# Designing a nanobody against a DUF982 protein from Chelativorans

A phenylalanine on a beta strand, flanked by isoleucines and lying beside a helix, marks this site on a DUF982 domain-containing protein from Chelativorans. The binder is a 121-residue nanobody. All structures and effects on binding here are computed estimates, not measurements.

Target sequence: MKEKRWSEKVSVQGEGDIIFDIVSVRQAAEFLILHWPEAHSGSWKHVHAQTACLDVLEGKRDAEDARRAFLEAAEEAGILSS

Starting nanobody: EVQLVESGGGLVQAGGFLRLSCELRGSTSGLGTMAWFRQAPGKEREFVAGMEGLTAYAEFVKGRFTISRDNAKSTVYLQMSSLKPEDTAIYFCARAARGGSYSSPSSYDYWGRGTQVTVSS

In silico complex, binder last:
Amino acid sequence: MKEKRWSEKVSVQGEGDIIFDIVSVRQAAEFLILHWPEAHSGSWKHVHAQTACLDVLEGKRDAEDARRAFLEAAEEAGILSS
Amino acid sequence: EVQLVESGGGLVQAGGFLRLSCELRGSTSGLGTMAWFRQAPGKEREFVAGMEGLTAYAEFVKGRFTISRDNAKSTVYLQMSSLKPEDTAIYFCARAARGGSYSSPSSYDYWGRGTQVTVSS
Repeated sequence: MKEKRWSEKVSVQGEGDIIFDIVSVRQAAEFLILHWPEAHSGSWKHVHAQTACLDVLEGKRDAEDARRAFLEAAEEAGILSS
Repeated sequence: EVQLVESGGGLVQAGGFLRLSCELRGSTSGLGTMAWFRQAPGKEREFVAGMEGLTAYAEFVKGRFTISRDNAKSTVYLQMSSLKPEDTAIYFCARAARGGSYSSPSSYDYWGRGTQVTVSS
């Protein structure tokens, strides 16, 4: 449906030592809204990643652009897991 | 009325593979948020994997297990590989009625009876 999968999964750490595997723009949007660490919520990169995901889901932007924005936000928040 | 029925457990040697299945019966609203937990003797239940929109794993899984679902069969699976003796436990399927933390047992309203996984060295 509206998954908008991207090329390589991005693994991020959530609360409680849980690892989330993000393989699509839809999943990234869900994580950005529901599971983002509070200390970095609303940062410029956090908001930018949400906007990029929304643009992709509306057909205005390539999924890889949202992936890059998500990676930058996750790096800032210190939640990247590989 | 709502029932979760696990299957696929068994005895396997270290390094081996198992696929657990959990069928949801008696629900009119589909799978929702589904998870696998495990409990070894004398220990608390611990989160293994969960999914609905997102797919989440306990850190100890380290890529060895994969959760998936087949909505047409109302079934969630746990594909287990590279099994270790430390994975020996009863594995429970759980379904959340409401939101909450994926990893907290209190987020889940329905539980299966569990299926035993035993990994010998």

Numbering runs sequentially along each chain, not by an antibody scheme, and all mutations are in the nanobody.

That phenylalanine is target F20. At the start, the nanobody's CDR2 loop runs along its strand, with T55, Y57 and E59 making backbone hydrogen bonds to target D21, I19 and D17. Nanobody L54, A56 and Y102 surround F20, while framework F47 and CDR3 residue S103 touch target I18.

1. G53T/Y57I is predicted to weaken binding. In CDR2, the G53 backbone hydrogen-bonded to target R26 and Q27, and Y57 rested against target D21. With both replaced by beta-branched residues, the variant has no reliable placement, and neither mutation can be singled out.

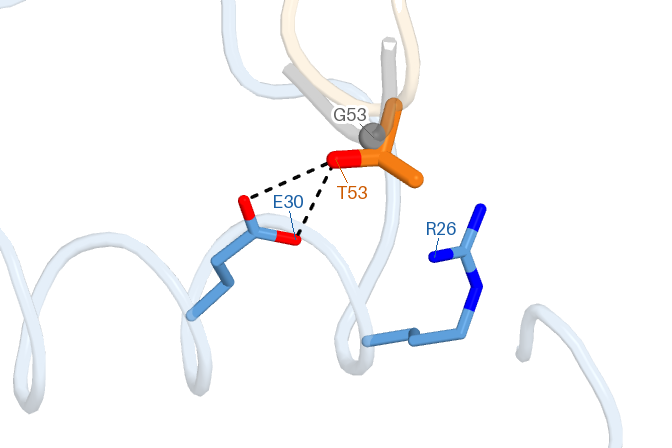
G53T near target R26 and E30, with the old side chain gray, the new one orange and target residues blue. The close-ups each come from a single predicted structure, whose polar contacts are dashed; the text counts only contacts that most of the models share.

2. G53Q/L54H is strongly disfavored by the calculation. L54 nestled among target F20, Q27, E30, F31 and H35, and the variant has no dependable binding mode. A polar histidine may suit that partly aromatic pocket poorly, though the glutamine could also contribute.

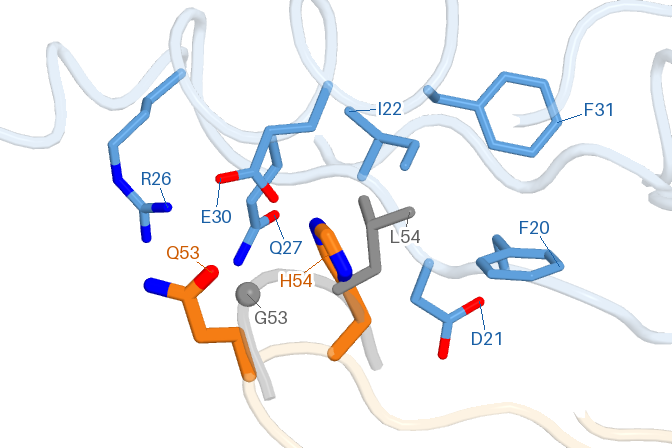
L54H and G53Q with target F20, Q27, E30 and F31.

3. L54S/Y57S/S103N underperforms by a wide margin in silico, and its position on the target is uncertain. The serines remove bulk from the pocket and from beside target D21, while asparagine puts an amide where S103 met target I18. Lost nonpolar contact is a plausible cause.

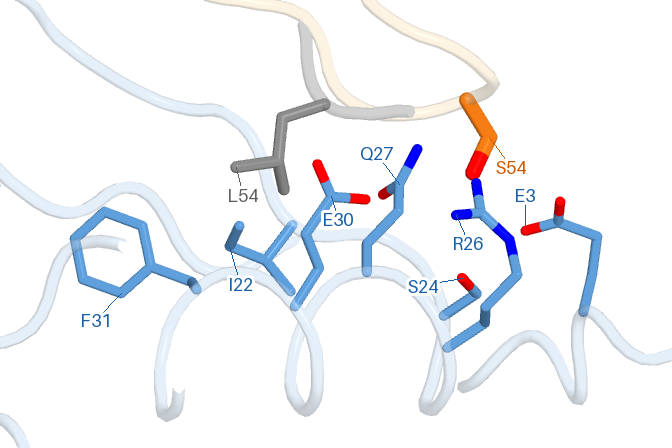
L54S, laid onto the earlier design's pose, with target Q27, E30 and F31.

4. A56I is predicted to weaken binding greatly. The small methyl group of A56 lay against target F20, and this mutation alone leaves the complex without a credible arrangement. Isoleucine probably does not fit where the two backbones run so close.

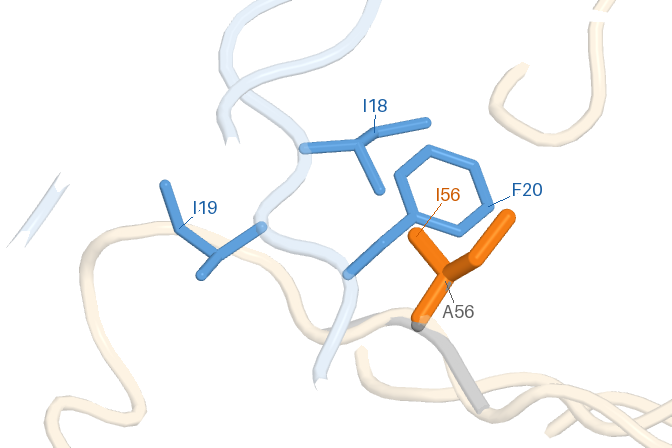
A56I, laid onto the earlier design's pose, with target I18, I19 and F20.

5. The calculation strongly disfavors G53Y/L54N. A large ring replaces the glycine at the target helix, and a polar amide replaces the leucine beside target F20 and F31. No trustworthy complex emerges, perhaps through crowding, a poorly filled pocket or both.

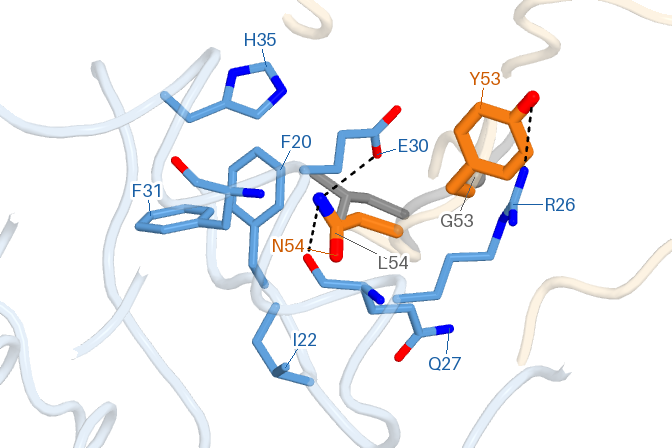
L54N and G53Y with target F20, R26, Q27, E30 and F31.

6. G53I/G100Y is predicted to strengthen binding greatly and becomes the best design so far. I53 keeps the backbone hydrogen bond to target Q27, loses the one to R26, and lays its side chain across R26, Q27 and E30. Although polar at their tips, these residues have hydrocarbon stems that isoleucine can cover. In CDR3, G100 had no lasting contact, whereas Y100 grazes target L34 and H35. The contacts suggest a larger role for I53, but the two are not tested separately.

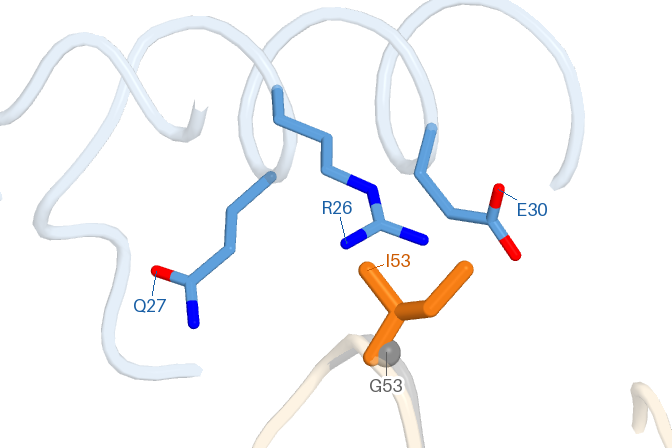
G53I with target R26, Q27 and E30.

7. Y57L/S101G/S103I falls far behind the best design so far in silico. Y57 paired with the target I19 backbone, S103 touched target I18, and S101 had no persistent partner. The variant docks unreliably, possibly because a ring is lost or because glycine loosens CDR3.

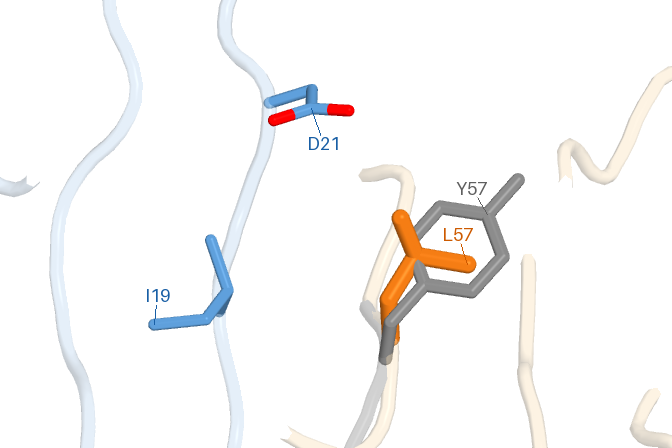
Y57L with target I19 and D21.

8. A97R/Y102F leaves predicted binding about the same and is not kept. Neither residue at CDR3 position 97 engages the target steadily. F102 retains tyrosine's contact with target F20 but not H35, while nanobody Y57 picks up contact with target D21. The tyrosine hydroxyl appears dispensable.

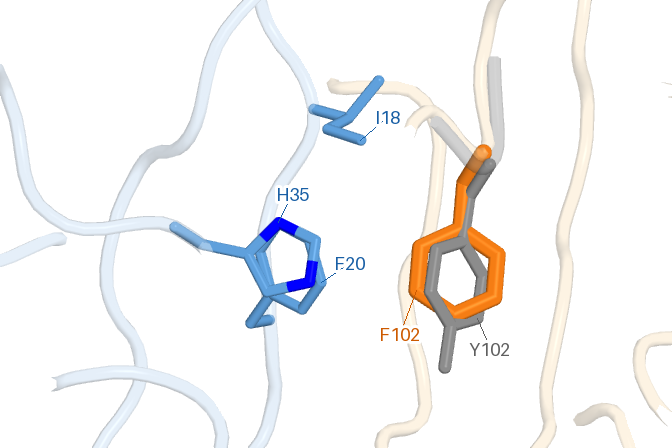
Y102F with target I18, F20 and H35.

9. T33R/Y102F/S103I is favored by the calculation, and all three mutations are carried forward. F102 now meets target I18 as well as F20 and H35, and I103 extends serine's contact with I18 to target E15. Position 33, in CDR1, makes no steady contact before or after. Fuller nonpolar cover of I18 may explain the gain, though no single mutation can claim it.

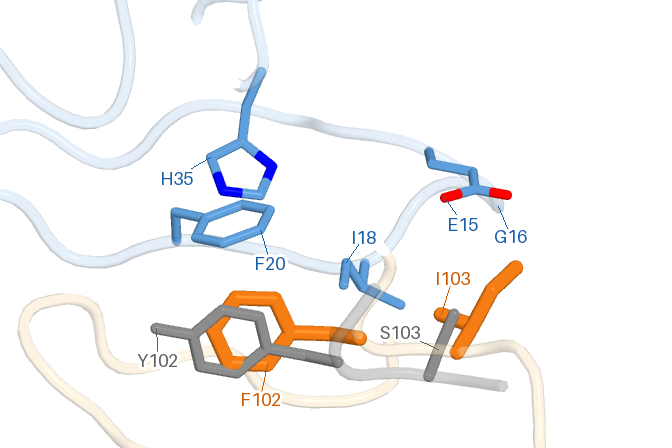
Y102F and S103I with target E15, I18, F20 and H35.

10. Y57N underperforms the best design so far in silico. Asparagine preserves the backbone hydrogen bond to target I19, so the contacts do not explain the loss. Tyrosine may support the paired strand better, as asparagine generally has a low preference for beta structure.

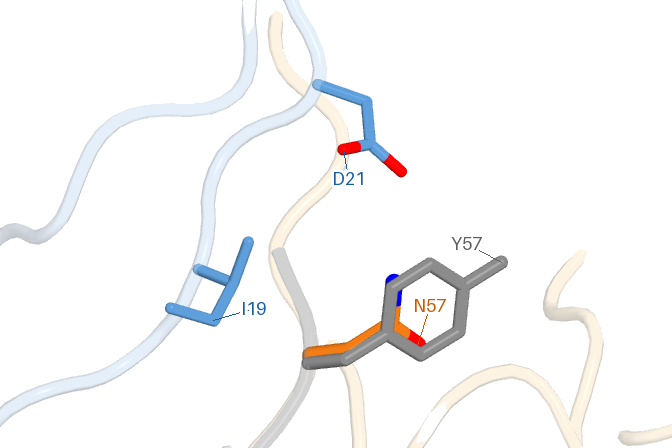
Y57N with target I19 and D21.

11. With Y100L/S101R/I103L, binding is predicted to weaken. L100 still touches target L34, L103 still touches E15 and I18, and R101 turns serine's hydrogen bond with E15 into a salt bridge. However, nanobody A56 loses contact with target I18. An exposed ion pair often gains little over hydration, and may not offset a poorer fit.

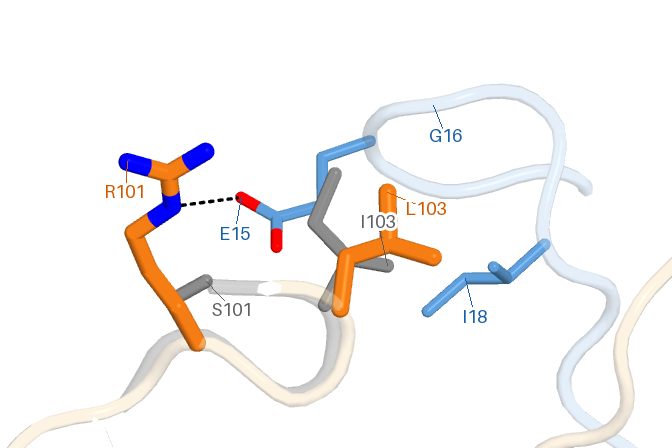
I103L and S101R with target E15, G16 and I18.

12. S101G/F102L is heavily disfavored by the calculation, which finds no convincing placement. Glycine lacks the hydroxyl that S101 can offer target E15, and leucine lacks the flat ring that spanned target I18, F20 and H35. Either loss could matter.

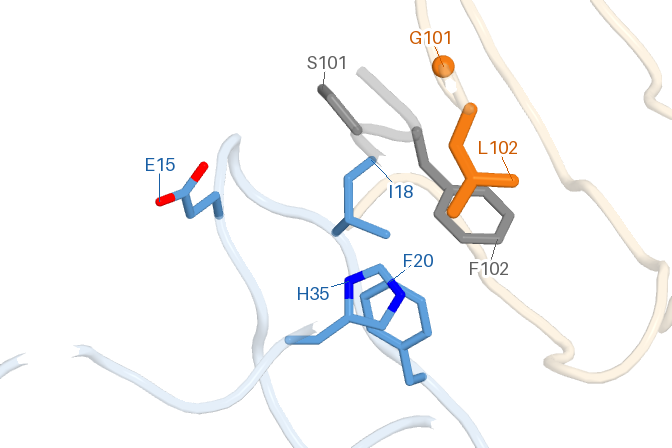
F102L and S101G with target E15, I18, F20 and H35.

13. P105E outperforms the best design so far in silico and takes its place. Neither proline nor glutamate at this CDR3 position holds a contact with the target, so the interface offers no explanation. An indirect effect on loop shape is possible.

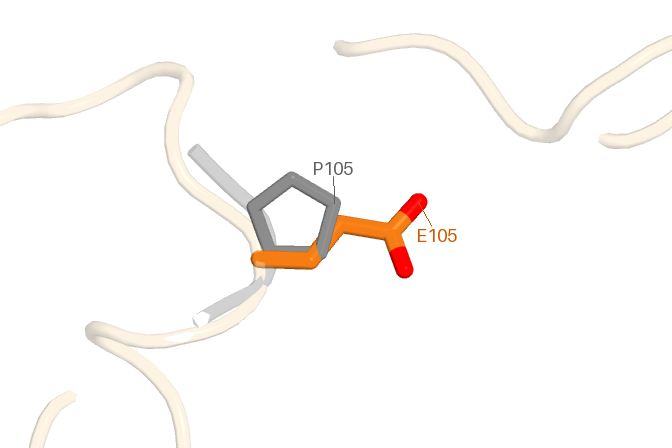
P105E, with no target residue close enough to be drawn.

14. I53R/L54D/E59Y is predicted to weaken binding sharply, leaving the docking unresolved. Arginine replaces the isoleucine beside positively charged target R26, and aspartate brings a negative charge to the leucine's pocket near target E30. Both look like mismatches. E59 only brushed target D17 and I19, and the tyrosine's effect is unknown.

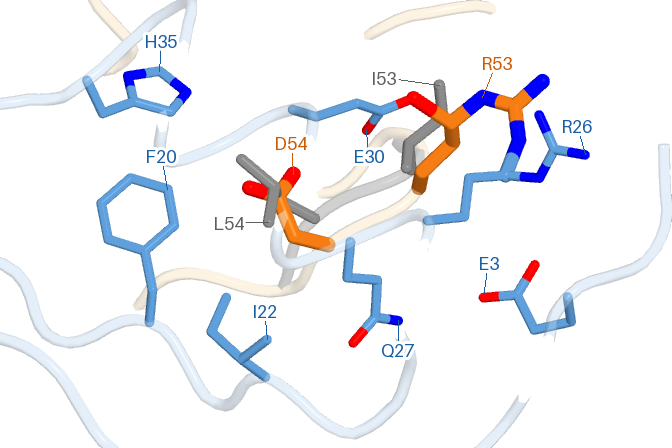
L54D and I53R with target F20, R26, Q27, E30 and H35.

15. Y57W/F102L/I103T underperforms severely in silico. W57 keeps the backbone bond to target I19, leans on I19 and D21, and hydrogen-bonds to D21. Nanobody E59 gains a backbone bond and close contact with target D17, at the price of neighboring like charges. Meanwhile, L102 loses target I18 and H35 and only skims F20, and T103 keeps I18 but loses E15. Nanobody A56, Y100 and S101 also let go of target I18, L34 and E15, respectively. The added strand contacts apparently cannot make up for a retreating CDR3.

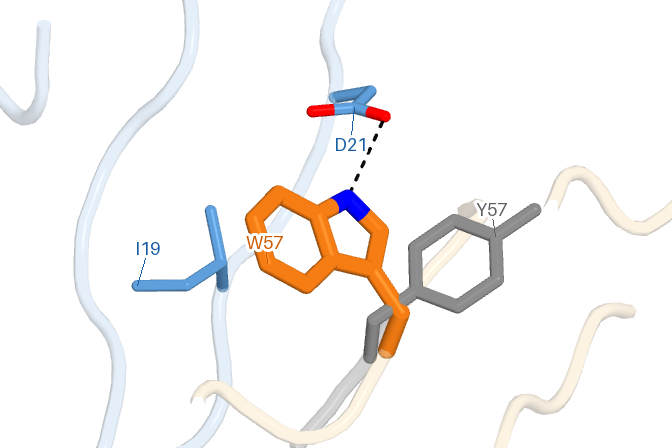
Y57W with target I19 and D21.

16. The calculation disfavors I53A/L54F by a large margin and yields no well-defined complex. Alanine cannot cover target R26, Q27 and E30 as isoleucine did. Phenylalanine is nonpolar like leucine, but may be too large or rigid for the pocket by target F20 and F31.

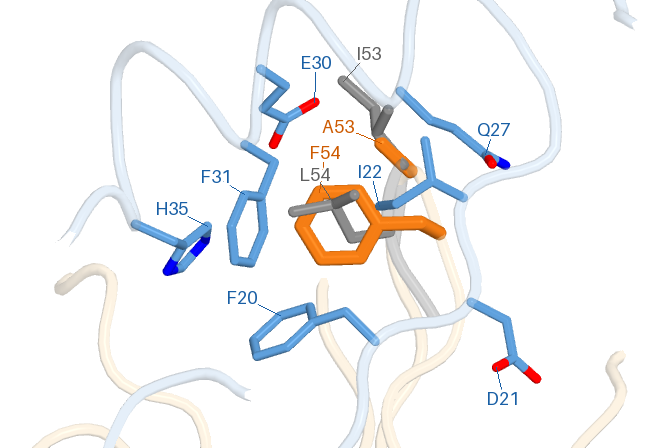
L54F and I53A with target F20, Q27, E30, F31 and H35.

17. A97R on its own makes no appreciable difference to predicted binding and is not adopted. As in variant 8, neither alanine nor arginine has a consistent partner on the target.

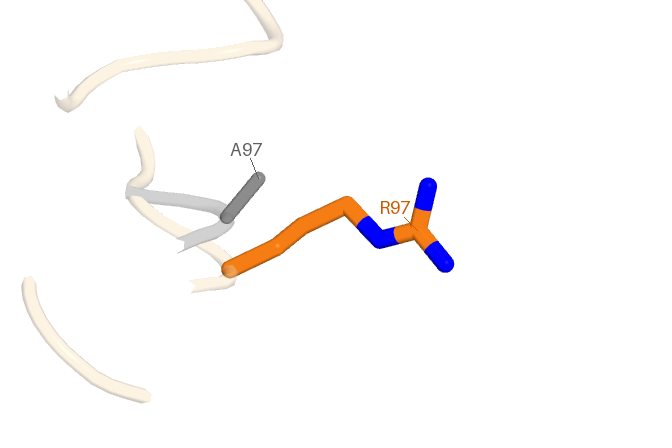
A97R, with no target residue near enough to be shown.

The best design overall is variant 13, carrying T33R/G53I/G100Y/Y102F/S103I/P105E. Its interface is modelled with confidence, and it is predicted to bind far more strongly than the starting nanobody.

Final nanobody: EVQLVESGGGLVQAGGFLRLSCELRGSTSGLGRMAWFRQAPGKEREFVAGMEILTAYAEFVKGRFTISRDNAKSTVYLQMSSLKPEDTAIYFCARAARGYSFISESSYDYWGRGTQVTVSS

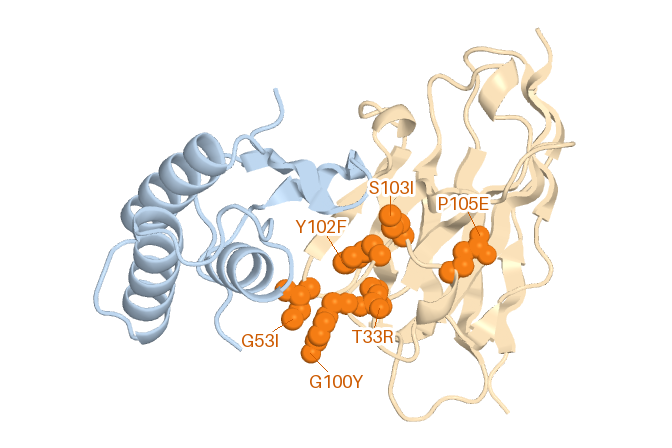
The final complex, with the target pale blue, the nanobody pale orange and side chains that differ from the start as orange spheres.

For this target, the predictions favor backbone pairing from nanobody T55 and Y57 to target D21 and I19, surrounded by closely fitted nonpolar side chains. In CDR2, they favor isoleucine at 53 across the target helix, leucine at 54 in the pocket by F20 and F31, a small alanine at 56, and tyrosine over asparagine at 57. In CDR3, the favored combination has Y100 at target L34, S101 at E15, an aromatic ring at 102 over I18, F20 and H35, and I103 joining framework F47 at I18. Glutamate at 105 is preferred to proline without steady target contact.

The calculations argue against added bulk at 56 and, less cleanly because other mutations came along, against replacing L54, glycine at 101 and leucine at 102. An extra salt bridge or hydrogen bond does not rescue the variants here in which nonpolar contacts around target I18 and F20 are lost.